Side-chain swaps in a nanobody against a D-alanyl carrier protein

The target is the D-alanyl carrier protein of Heyndrickxia ginsengihumi: MEKQEVFNMLAEVCQDDVVVNEPDIDLFEHNLLDSFGIITLLVEIEGRFGISIPITEFTREEWNTPNQIARKLAERE

The starting binder is a nanobody, numbered sequentially like the target: QVQLAESGGGLVQAGGSLRLSCAASGRLSSFYLAGWFRQAPGKERDFVAGITLRLDKTYYADSVKGRFTITRDNYKNTLYLQMDSLKPEDTAVYYCKGLSSSGRGSRFQFVWGQGTLVTVSS

This is the structural model for those sequences.
């Protein structure tokens, strides 16, 4: 998958294009992603990329920016 | 747009059970994700439980896991929250929330119900 596809998905889930324009923004600090948003994101990741991520592996310390999410997804391809 | 309406709240003794309902004005299955939140007095709304409507995968806050069960009925277009082993700290207004993918463009839409009060007495 391409980074841009991940960023576009995040913009849809977070309802804000800032995630495309500032790919190191902290999604939790800026209230772009909450618990319902995380579940939504995991559903979209599986639907778009075929990657299943248990919610317990989605940590705010390692999944907190668009760049980190893209890196984590690339590791699981 | 599909609307959500909660019912089933009330006063219950600690250790008791209660079932909340969330009726959709249209097809419940039009949501990707539906769930329950609660707001205790003076606090923000906290996640309680969620269900993915394509896969029926369920998610629970740690504080309710093992005591609460989320289910759905597609024929009645209704989401349920079965609450067992209730504690006074479960006292809150309970809200139903749905996530729809049917909006135009790249945006998801959230729909909230109006809330139903649950009071758990010791």
């Amino acid at each position: 998958m391409e980074k841009q596809e991940v960023f576009n998905m995040l913009a849809e889930v977070c309802q804000d294009d800032v995630v495309v324009n500032e790919p190191d923004i902290d999604l939790f600090e800026h209230n772009l992603l909450d618990s319902f948003g995380i579940i939504t994101l995991l559903v979209e990741i599986e639907g778009r990329f075929g990657i299943s991520i248990p919610i317990t592996e989605f940590t705010r310390e390692e999944w907190n920016t668009p760049n980190q999410i893209a890196r984590k997804l690339a590791e699981r391809e | 747009q599909v609307q959500l309406a909660e019912s089933g709240g009330g006063l219950v003794q600690a250790g008791g059970s209660l079932r909340l309902s969330c009726a959709a004005s249209g097809r419940l299955s039009s949501f990707y994700l539906a769930g329950w939140f609660r707001q205790a007095p003076g606090k923000e709304r906290d996640f309680v439980a969620g269900i993915t409507l394509r896969l029926d995968k369920t998610y629970y806050a740690d504080s309710v896991k093992g005591r609460f069960t989320i289910t759905r009925d597609n024929y009645k277009n209704t989401l349920y929250l079965q609450m067992d082993s209730l504690k006074p700290e479960d006292t809150a207004v309970y809200y139903c929330k749905g996530l729809s993918s049917s909006g135009r463009g790249s945006r998801f839409q959230f729909v909230w119900g109006q809330g139903t009060l649950v009071t758990v007495s010791s």

Every structure here is a computed model, and every binding outcome is a prediction, not a measurement.

Problem. In the binder's CDR3, Leu99 rests on target Thr40, while Phe108 lies against target Glu12, Val13 and Glu44 and makes a backbone hydrogen bond to Gln15. State whether L99A with F108L is predicted to be favourable or unfavourable for binding.

Solution. Strongly favourable. Ala99 meets target Phe36. Leu108 keeps the old packing partners, adds Thr40 and makes a backbone hydrogen bond to Glu12, while binder Phe110 gains target Val13 and Thr40. Smaller side chains may let the loop settle closer, though neither swap can be credited alone. This design becomes the parent, the best so far, on which the next step builds.

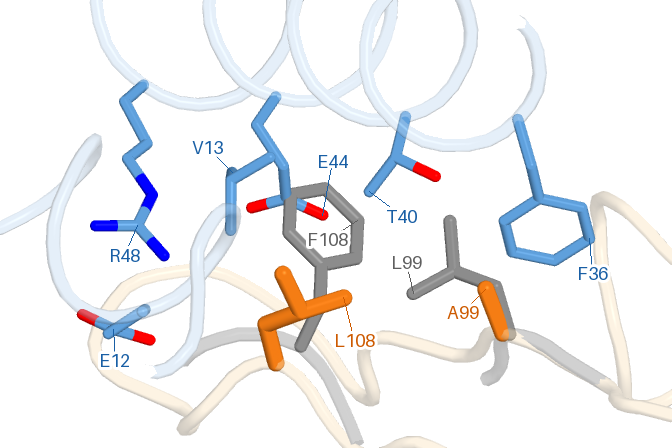
L99A and F108L near target Glu12, Val13, Phe36 and Thr40, with the old binder laid onto the new pose, old side chains gray, new ones orange and target residues blue. In every panel, a dashed line is a polar contact in that particular model; the description keeps to bonds found in a majority of the models.

Problem. Tyr32 in CDR1 touches target Val43 and hydrogen-bonds to Glu44, and Lys97 in CDR3 leans on target Phe36. Should Y32I with K97V be considered a predicted downgrade from the parent?

Solution. Yes, a large one. The variant has no reliable pose. Shorter, branched side chains may fail to reach the old partners, but either swap could be responsible.

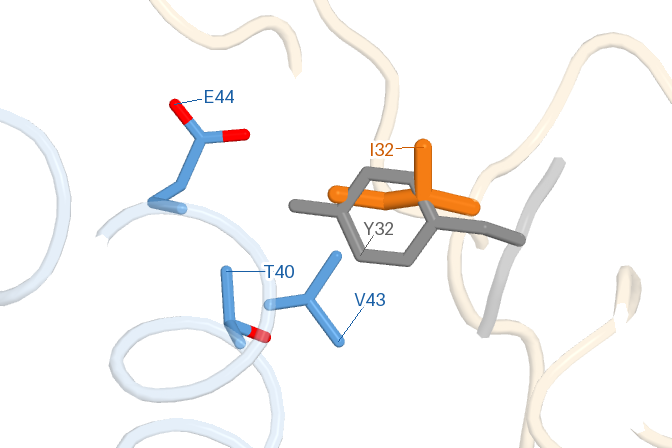
Y32I beside target Thr40, Val43 and Glu44.

Problem. Tyr59 in CDR2 covers target Ile39 and Ile55. In CDR3, Gly98 grazes target Phe36 and Ala99 sits against it. Do Y59G, G98E and A99H together hurt predicted binding?

Solution. Yes, badly, and no dependable pose emerges. Plausibly, glycine uncovers a hydrophobic patch while the larger polar residues crowd target Phe36.

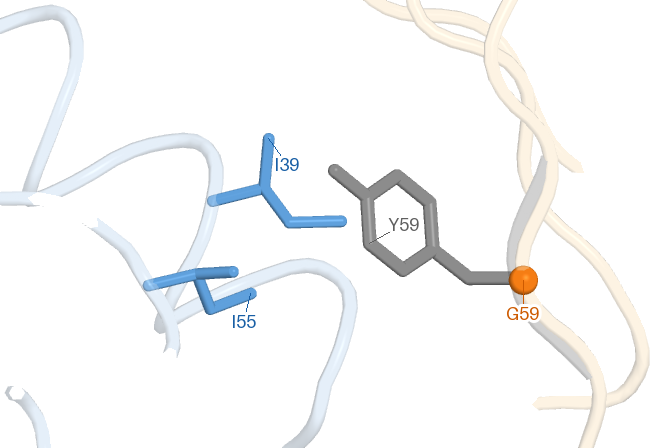
Y59G near target Ile39 and Ile55, with the variant laid onto the earlier pose.

Problem. Phe110 in CDR3 contacts target Val13, Gln15, Phe36 and Thr40. If F110Y were the only difference from the parent, would predicted binding remain the same?

Solution. No, it would increase. Tyr110 retains that packing and adds a hydrogen bond to the backbone of target Val13. The hydroxyl probably supplies a polar anchor without sacrificing the ring's fit. This variant is the new parent.

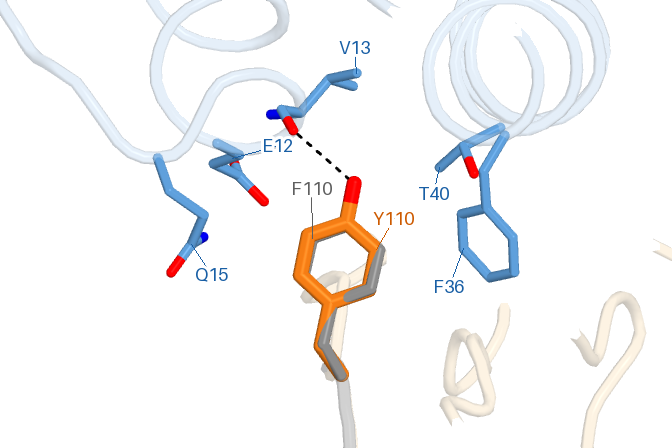
F110Y among target Val13, Gln15, Phe36 and Thr40.

Problem. Binder Leu108 nestles among target Glu12, Val13, Thr40 and Glu44, with a backbone hydrogen bond to Glu12. State whether L108R is favourable or unfavourable for predicted binding.

Solution. Very unfavourable, with no convincing pose. The target's glutamates might seem to invite arginine, but the site apparently needs nonpolar packing, and nearby target Arg48 could repel the added charge.

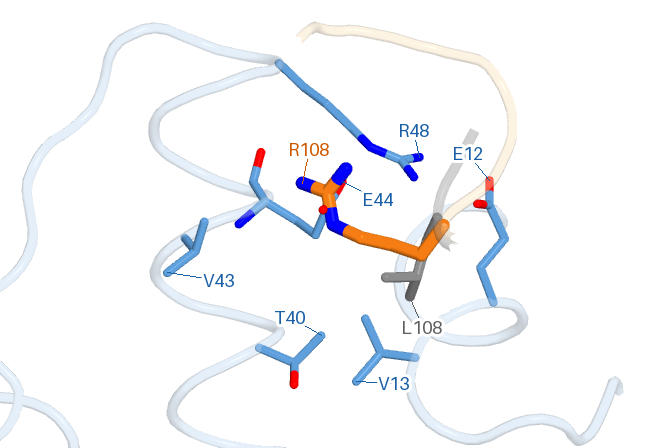
L108R near target Glu12, Val13, Glu44 and Arg48, with the variant laid onto the earlier pose.

Problem. Binder Tyr110 bonds to the backbone of target Val13 and packs against Val13, Gln15, Phe36 and Thr40. Is Y110H expected to be a downgrade from the parent?

Solution. Yes, a downgrade. His110 bonds to the backbone of target Glu12 instead and loses Phe36 and Thr40. A new hydrogen bond from binder Glu44 to target Asn31 evidently does not make up for the smaller ring's reduced coverage.

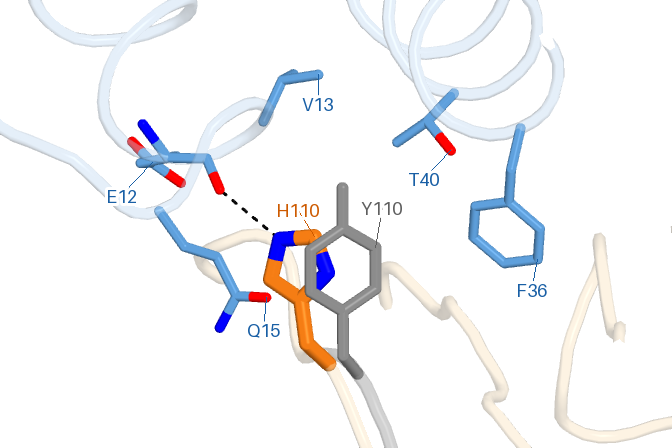
Y110H with target Glu12, Val13, Gln15, Phe36 and Thr40.

Problem. Ala34 in CDR1 only brushes target Phe36. Does A34M hurt predicted binding?

Solution. No, it is essentially unchanged. Met34 is just as marginal a contact, suggesting that the extra length adds nothing to the interface. The parent stays.

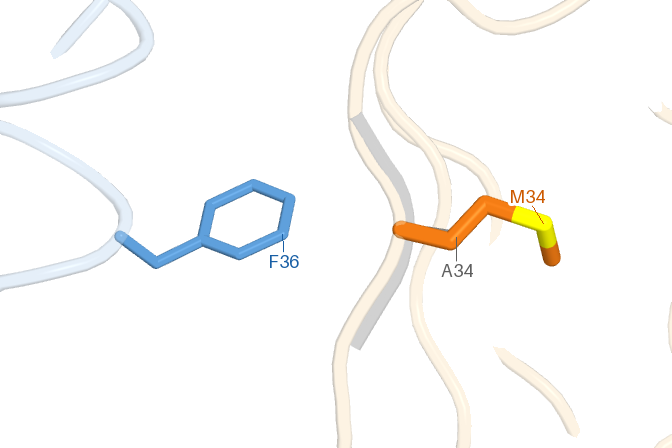
A34M near target Phe36.

Problem. Gly35 in CDR1 skims target Phe36, and binder Tyr110 spans target Val13, Gln15, Phe36 and Thr40. If G35E and Y110H were the only differences from the parent, would predicted binding remain the same?

Solution. No, it would fall sharply. The binder adopts a different pose, in which neither new residue holds a stable contact. Y110H alone costs less, so the glutamate probably adds harm, perhaps by putting bulk and charge near target Phe36.

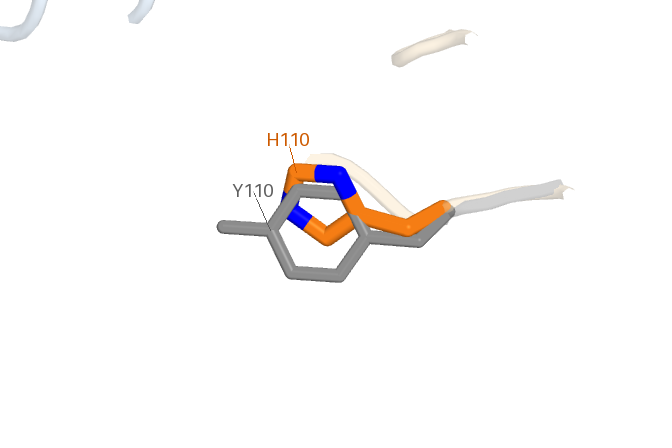
Y110H with the old binder laid onto the new pose and no target residue close enough to draw.

Problem. Binder Ala34 lightly touches target Phe36, Thr52 in CDR2 lightly touches target Ile39, and binder Tyr110 lies across target Val13, Gln15, Phe36 and Thr40. State whether combining A34L, T52F and Y110N is predicted to be favourable or unfavourable.

Solution. Neither; it looks neutral, and the parent stays. Leu34 remains peripheral. Asn110 packs only against target Gln15 and bonds to the Glu12 backbone, and binder Tyr59 loses target Ile55. However, Phe52 now covers target Ile39 and Val43. Binder Lys97 and Trp112 also gain hydrogen bonds to target Gln15, as does binder Glu44 to target Asn31. Gains and losses may cancel.

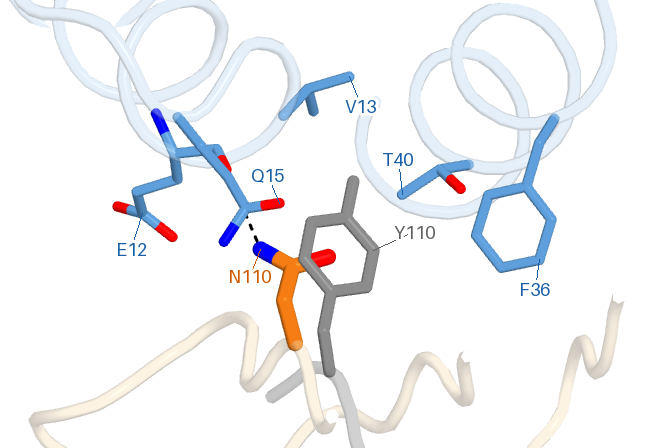
Y110N with target Glu12, Val13, Gln15, Phe36 and Thr40.

Problem. Binder Gly35 lies at the edge of target Phe36, and Ser101 in CDR3 hydrogen-bonds to target Glu44. Should G35W with S101H be considered a predicted downgrade?

Solution. Yes, a severe one. His101 keeps the bond, but Trp35 only grazes target Phe36 and Thr40. The pose shifts, separating binder Tyr32, Phe47 and Tyr59 from target Thr40, Ser35 and Ile55, respectively. Crowding at position 35 would fit both variants tried there, although neither isolates it.

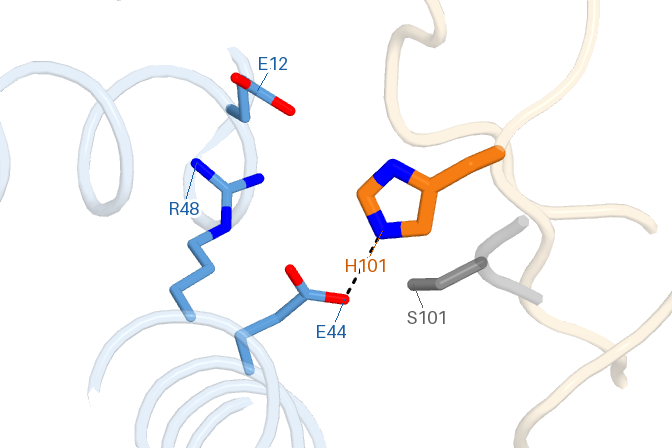
S101H near target Glu12, Glu44 and Arg48.

Problem. Binder Tyr32 rests on target Thr40 and Val43 and bonds to Glu44. Binder Leu108 sits among target Glu12, Val13, Thr40 and Glu44. Does Y32R with L108W hurt predicted binding?

Solution. Yes, greatly. Arg32 forms a salt bridge with target Glu44 but gives up the packing. Trp108 keeps leucine's partners, yet binder Tyr110 loses its packing on target Val13, binder Ser101 loses its bond to target Glu44, and binder Arg104 comes close to the like-charged target Arg48. These costs seem to outweigh the salt bridge and new backbone bonds.

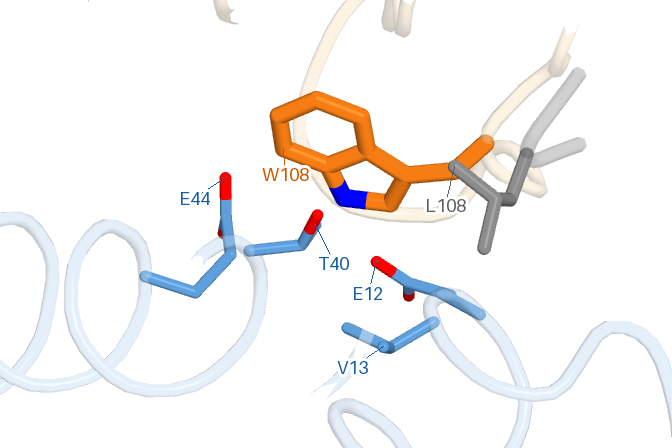
L108W near target Glu12, Val13, Thr40 and Glu44, with the old binder laid onto the new pose.

Problem. In CDR3, Ser101 bonds to target Glu44, Arg107 brushes target Glu12, and Tyr110 covers target Val13, Gln15, Phe36 and Thr40. With S101K, R107K and Y110E, would predicted binding remain the same?

Solution. No, it would drop steeply, leaving no trustworthy pose. Trading the ring for a negative charge beside target Val13 and Phe36 is a likely cause, though the lysines may contribute.

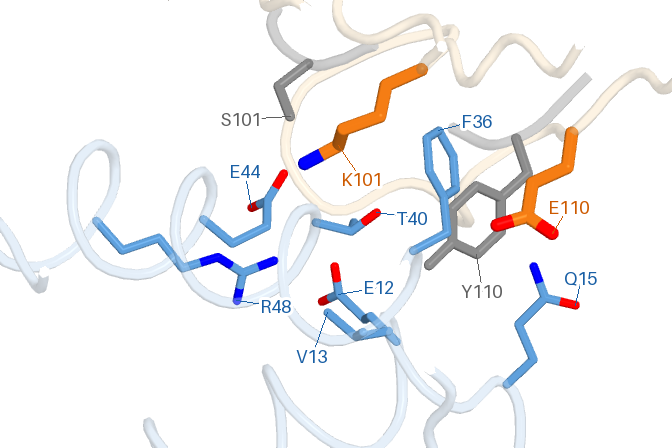
Y110E and S101K near target Val13, Gln15, Phe36 and Glu44.

Problem. Binder Tyr59 lies over target Ile39 and Ile55, and binder Ala99 abuts target Phe36. State whether Y59A with A99I is favourable or unfavourable in the prediction.

Solution. Highly unfavourable, with no credible pose. As in the step containing Y59G, position 59 shrinks while position 99 grows, so lost packing and crowding cannot be told apart.

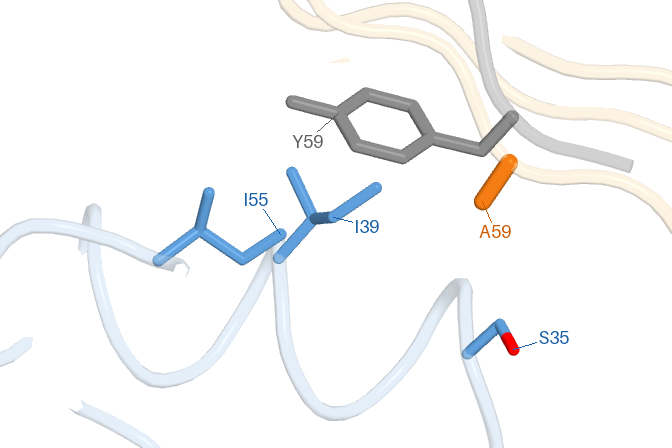
Y59A near target Ser35, Ile39 and Ile55.

Problem. Leu33 in CDR1 contacts target Phe36, Ile39 and Thr40, while binder Thr52 just reaches target Ile39. Is L33I with T52L a predicted downgrade from the parent?

Solution. Yes, a downgrade. Ile33 keeps target Phe36 and Ile39 but loses Thr40, and Leu52 merely grazes target Val43. Binder Ser101 also loses its bond to target Glu44. The new shapes appear to fit this helix less closely.

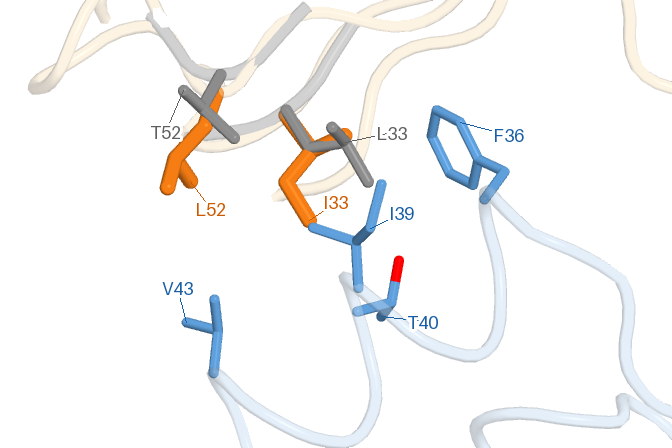
L33I and T52L beside target Phe36, Ile39, Thr40 and Val43.

Problem. Binder Tyr32 touches target Thr40 and Val43 and bonds to Glu44. Binder Leu33 meets target Phe36, Ile39 and Thr40, and binder Arg107 skims target Glu12. Do Y32L, L33V and R107S together hurt predicted binding?

Solution. No, they help, and the variant becomes the parent. Leu32 packs against target Glu44, Val33 adds target Val43 to leucine's partners, and Ser107 settles on target Glu12. Binder Phe47 and Thr52 pack against target Ile39 and Val43, respectively, and binder Arg54 forms a salt bridge with target Glu46. The hydrogen bonds from binder positions 32 and 101 to target Glu44 vanish, so they seem dispensable. Smaller side chains may allow closer seating, but no single swap earns the credit.

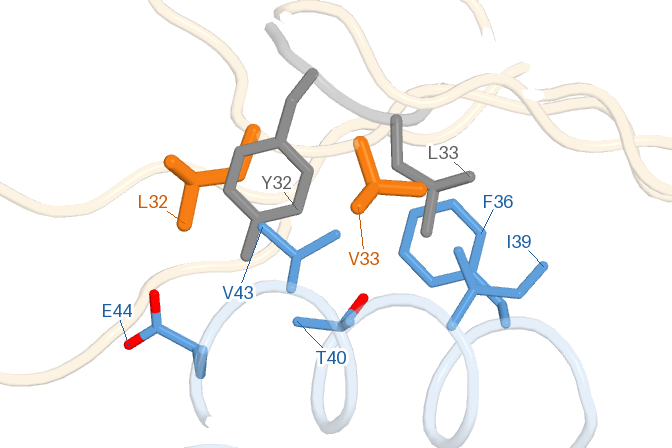
L33V and Y32L beside target Phe36, Ile39, Thr40, Val43 and Glu44.

Problem. Binder Ala34 and Gly98 both make only glancing contact with target Phe36. If A34V and G98K were the only differences from the parent, would predicted binding remain the same?

Solution. No, it would decrease. Both contacts stay marginal. Despite gains elsewhere, binder Ser107 leaves target Glu12 and binder Leu108 loses a backbone bond to target Gln15. Since position 34 tolerates methionine, lysine disturbing CDR3 is a reasonable guess, but the contacts do not settle it.

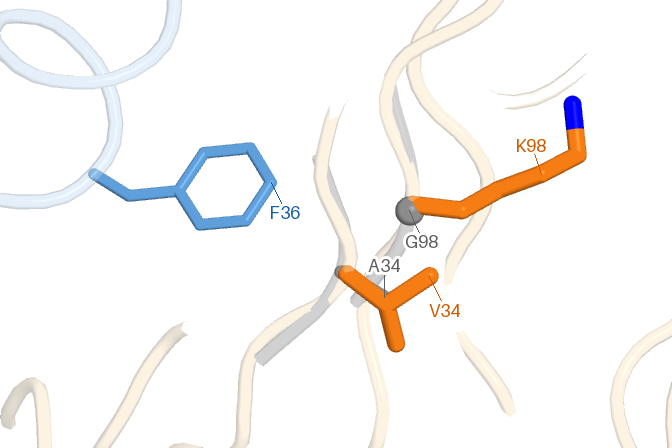
A34V and G98K near target Phe36.

The best design carries Y32L, L33V, L99A, R107S, F108L and F110Y, and is predicted to bind far better than the start, with a confidently modelled interface: QVQLAESGGGLVQAGGSLRLSCAASGRLSSFLVAGWFRQAPGKERDFVAGITLRLDKTYYADSVKGRFTITRDNYKNTLYLQMDSLKPEDTAVYYCKGASSSGRGSSLQYVWGQGTLVTVSS

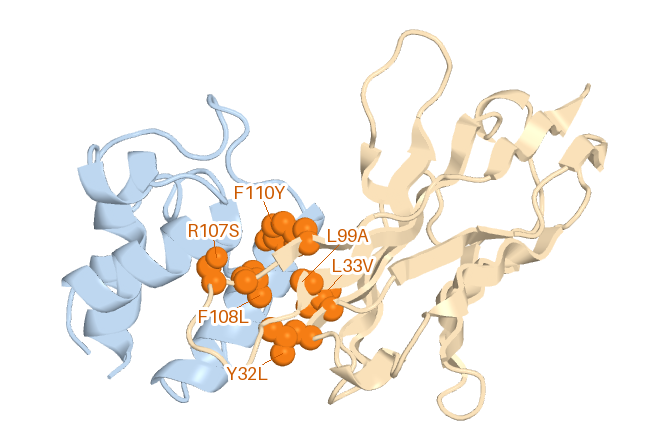
The whole final complex, with the target pale blue, the binder pale orange and side chains that differ from the start as orange spheres.

The predictions favor close, largely nonpolar packing along the target helix bearing Phe36, Ile39, Thr40 and Val43. Target Phe36 is the hub, surrounded by binder Val33, Lys97, Ala99, Tyr110 and the framework residues Phe37 and Phe47. Binder Tyr59 lays an aromatic ring over target Ile39 and Ile55. Toward target Glu12, Val13 and Gln15, the models favor leucine at binder position 108 and tyrosine at 110, which pair packing with backbone hydrogen bonds. Compact residues at binder positions 32, 33, 99 and 107 do well in combination, and binder Arg54 adds a salt bridge to target Glu46.

The clearest things to avoid are arginine at binder position 108 and histidine at 110, each predicted to weaken binding on its own. Combined swaps also caution against enlarging binder Gly35, Gly98 or Ala99, shrinking Tyr59, or trading packing for charge, while extra bulk at position 34 offers no predicted gain.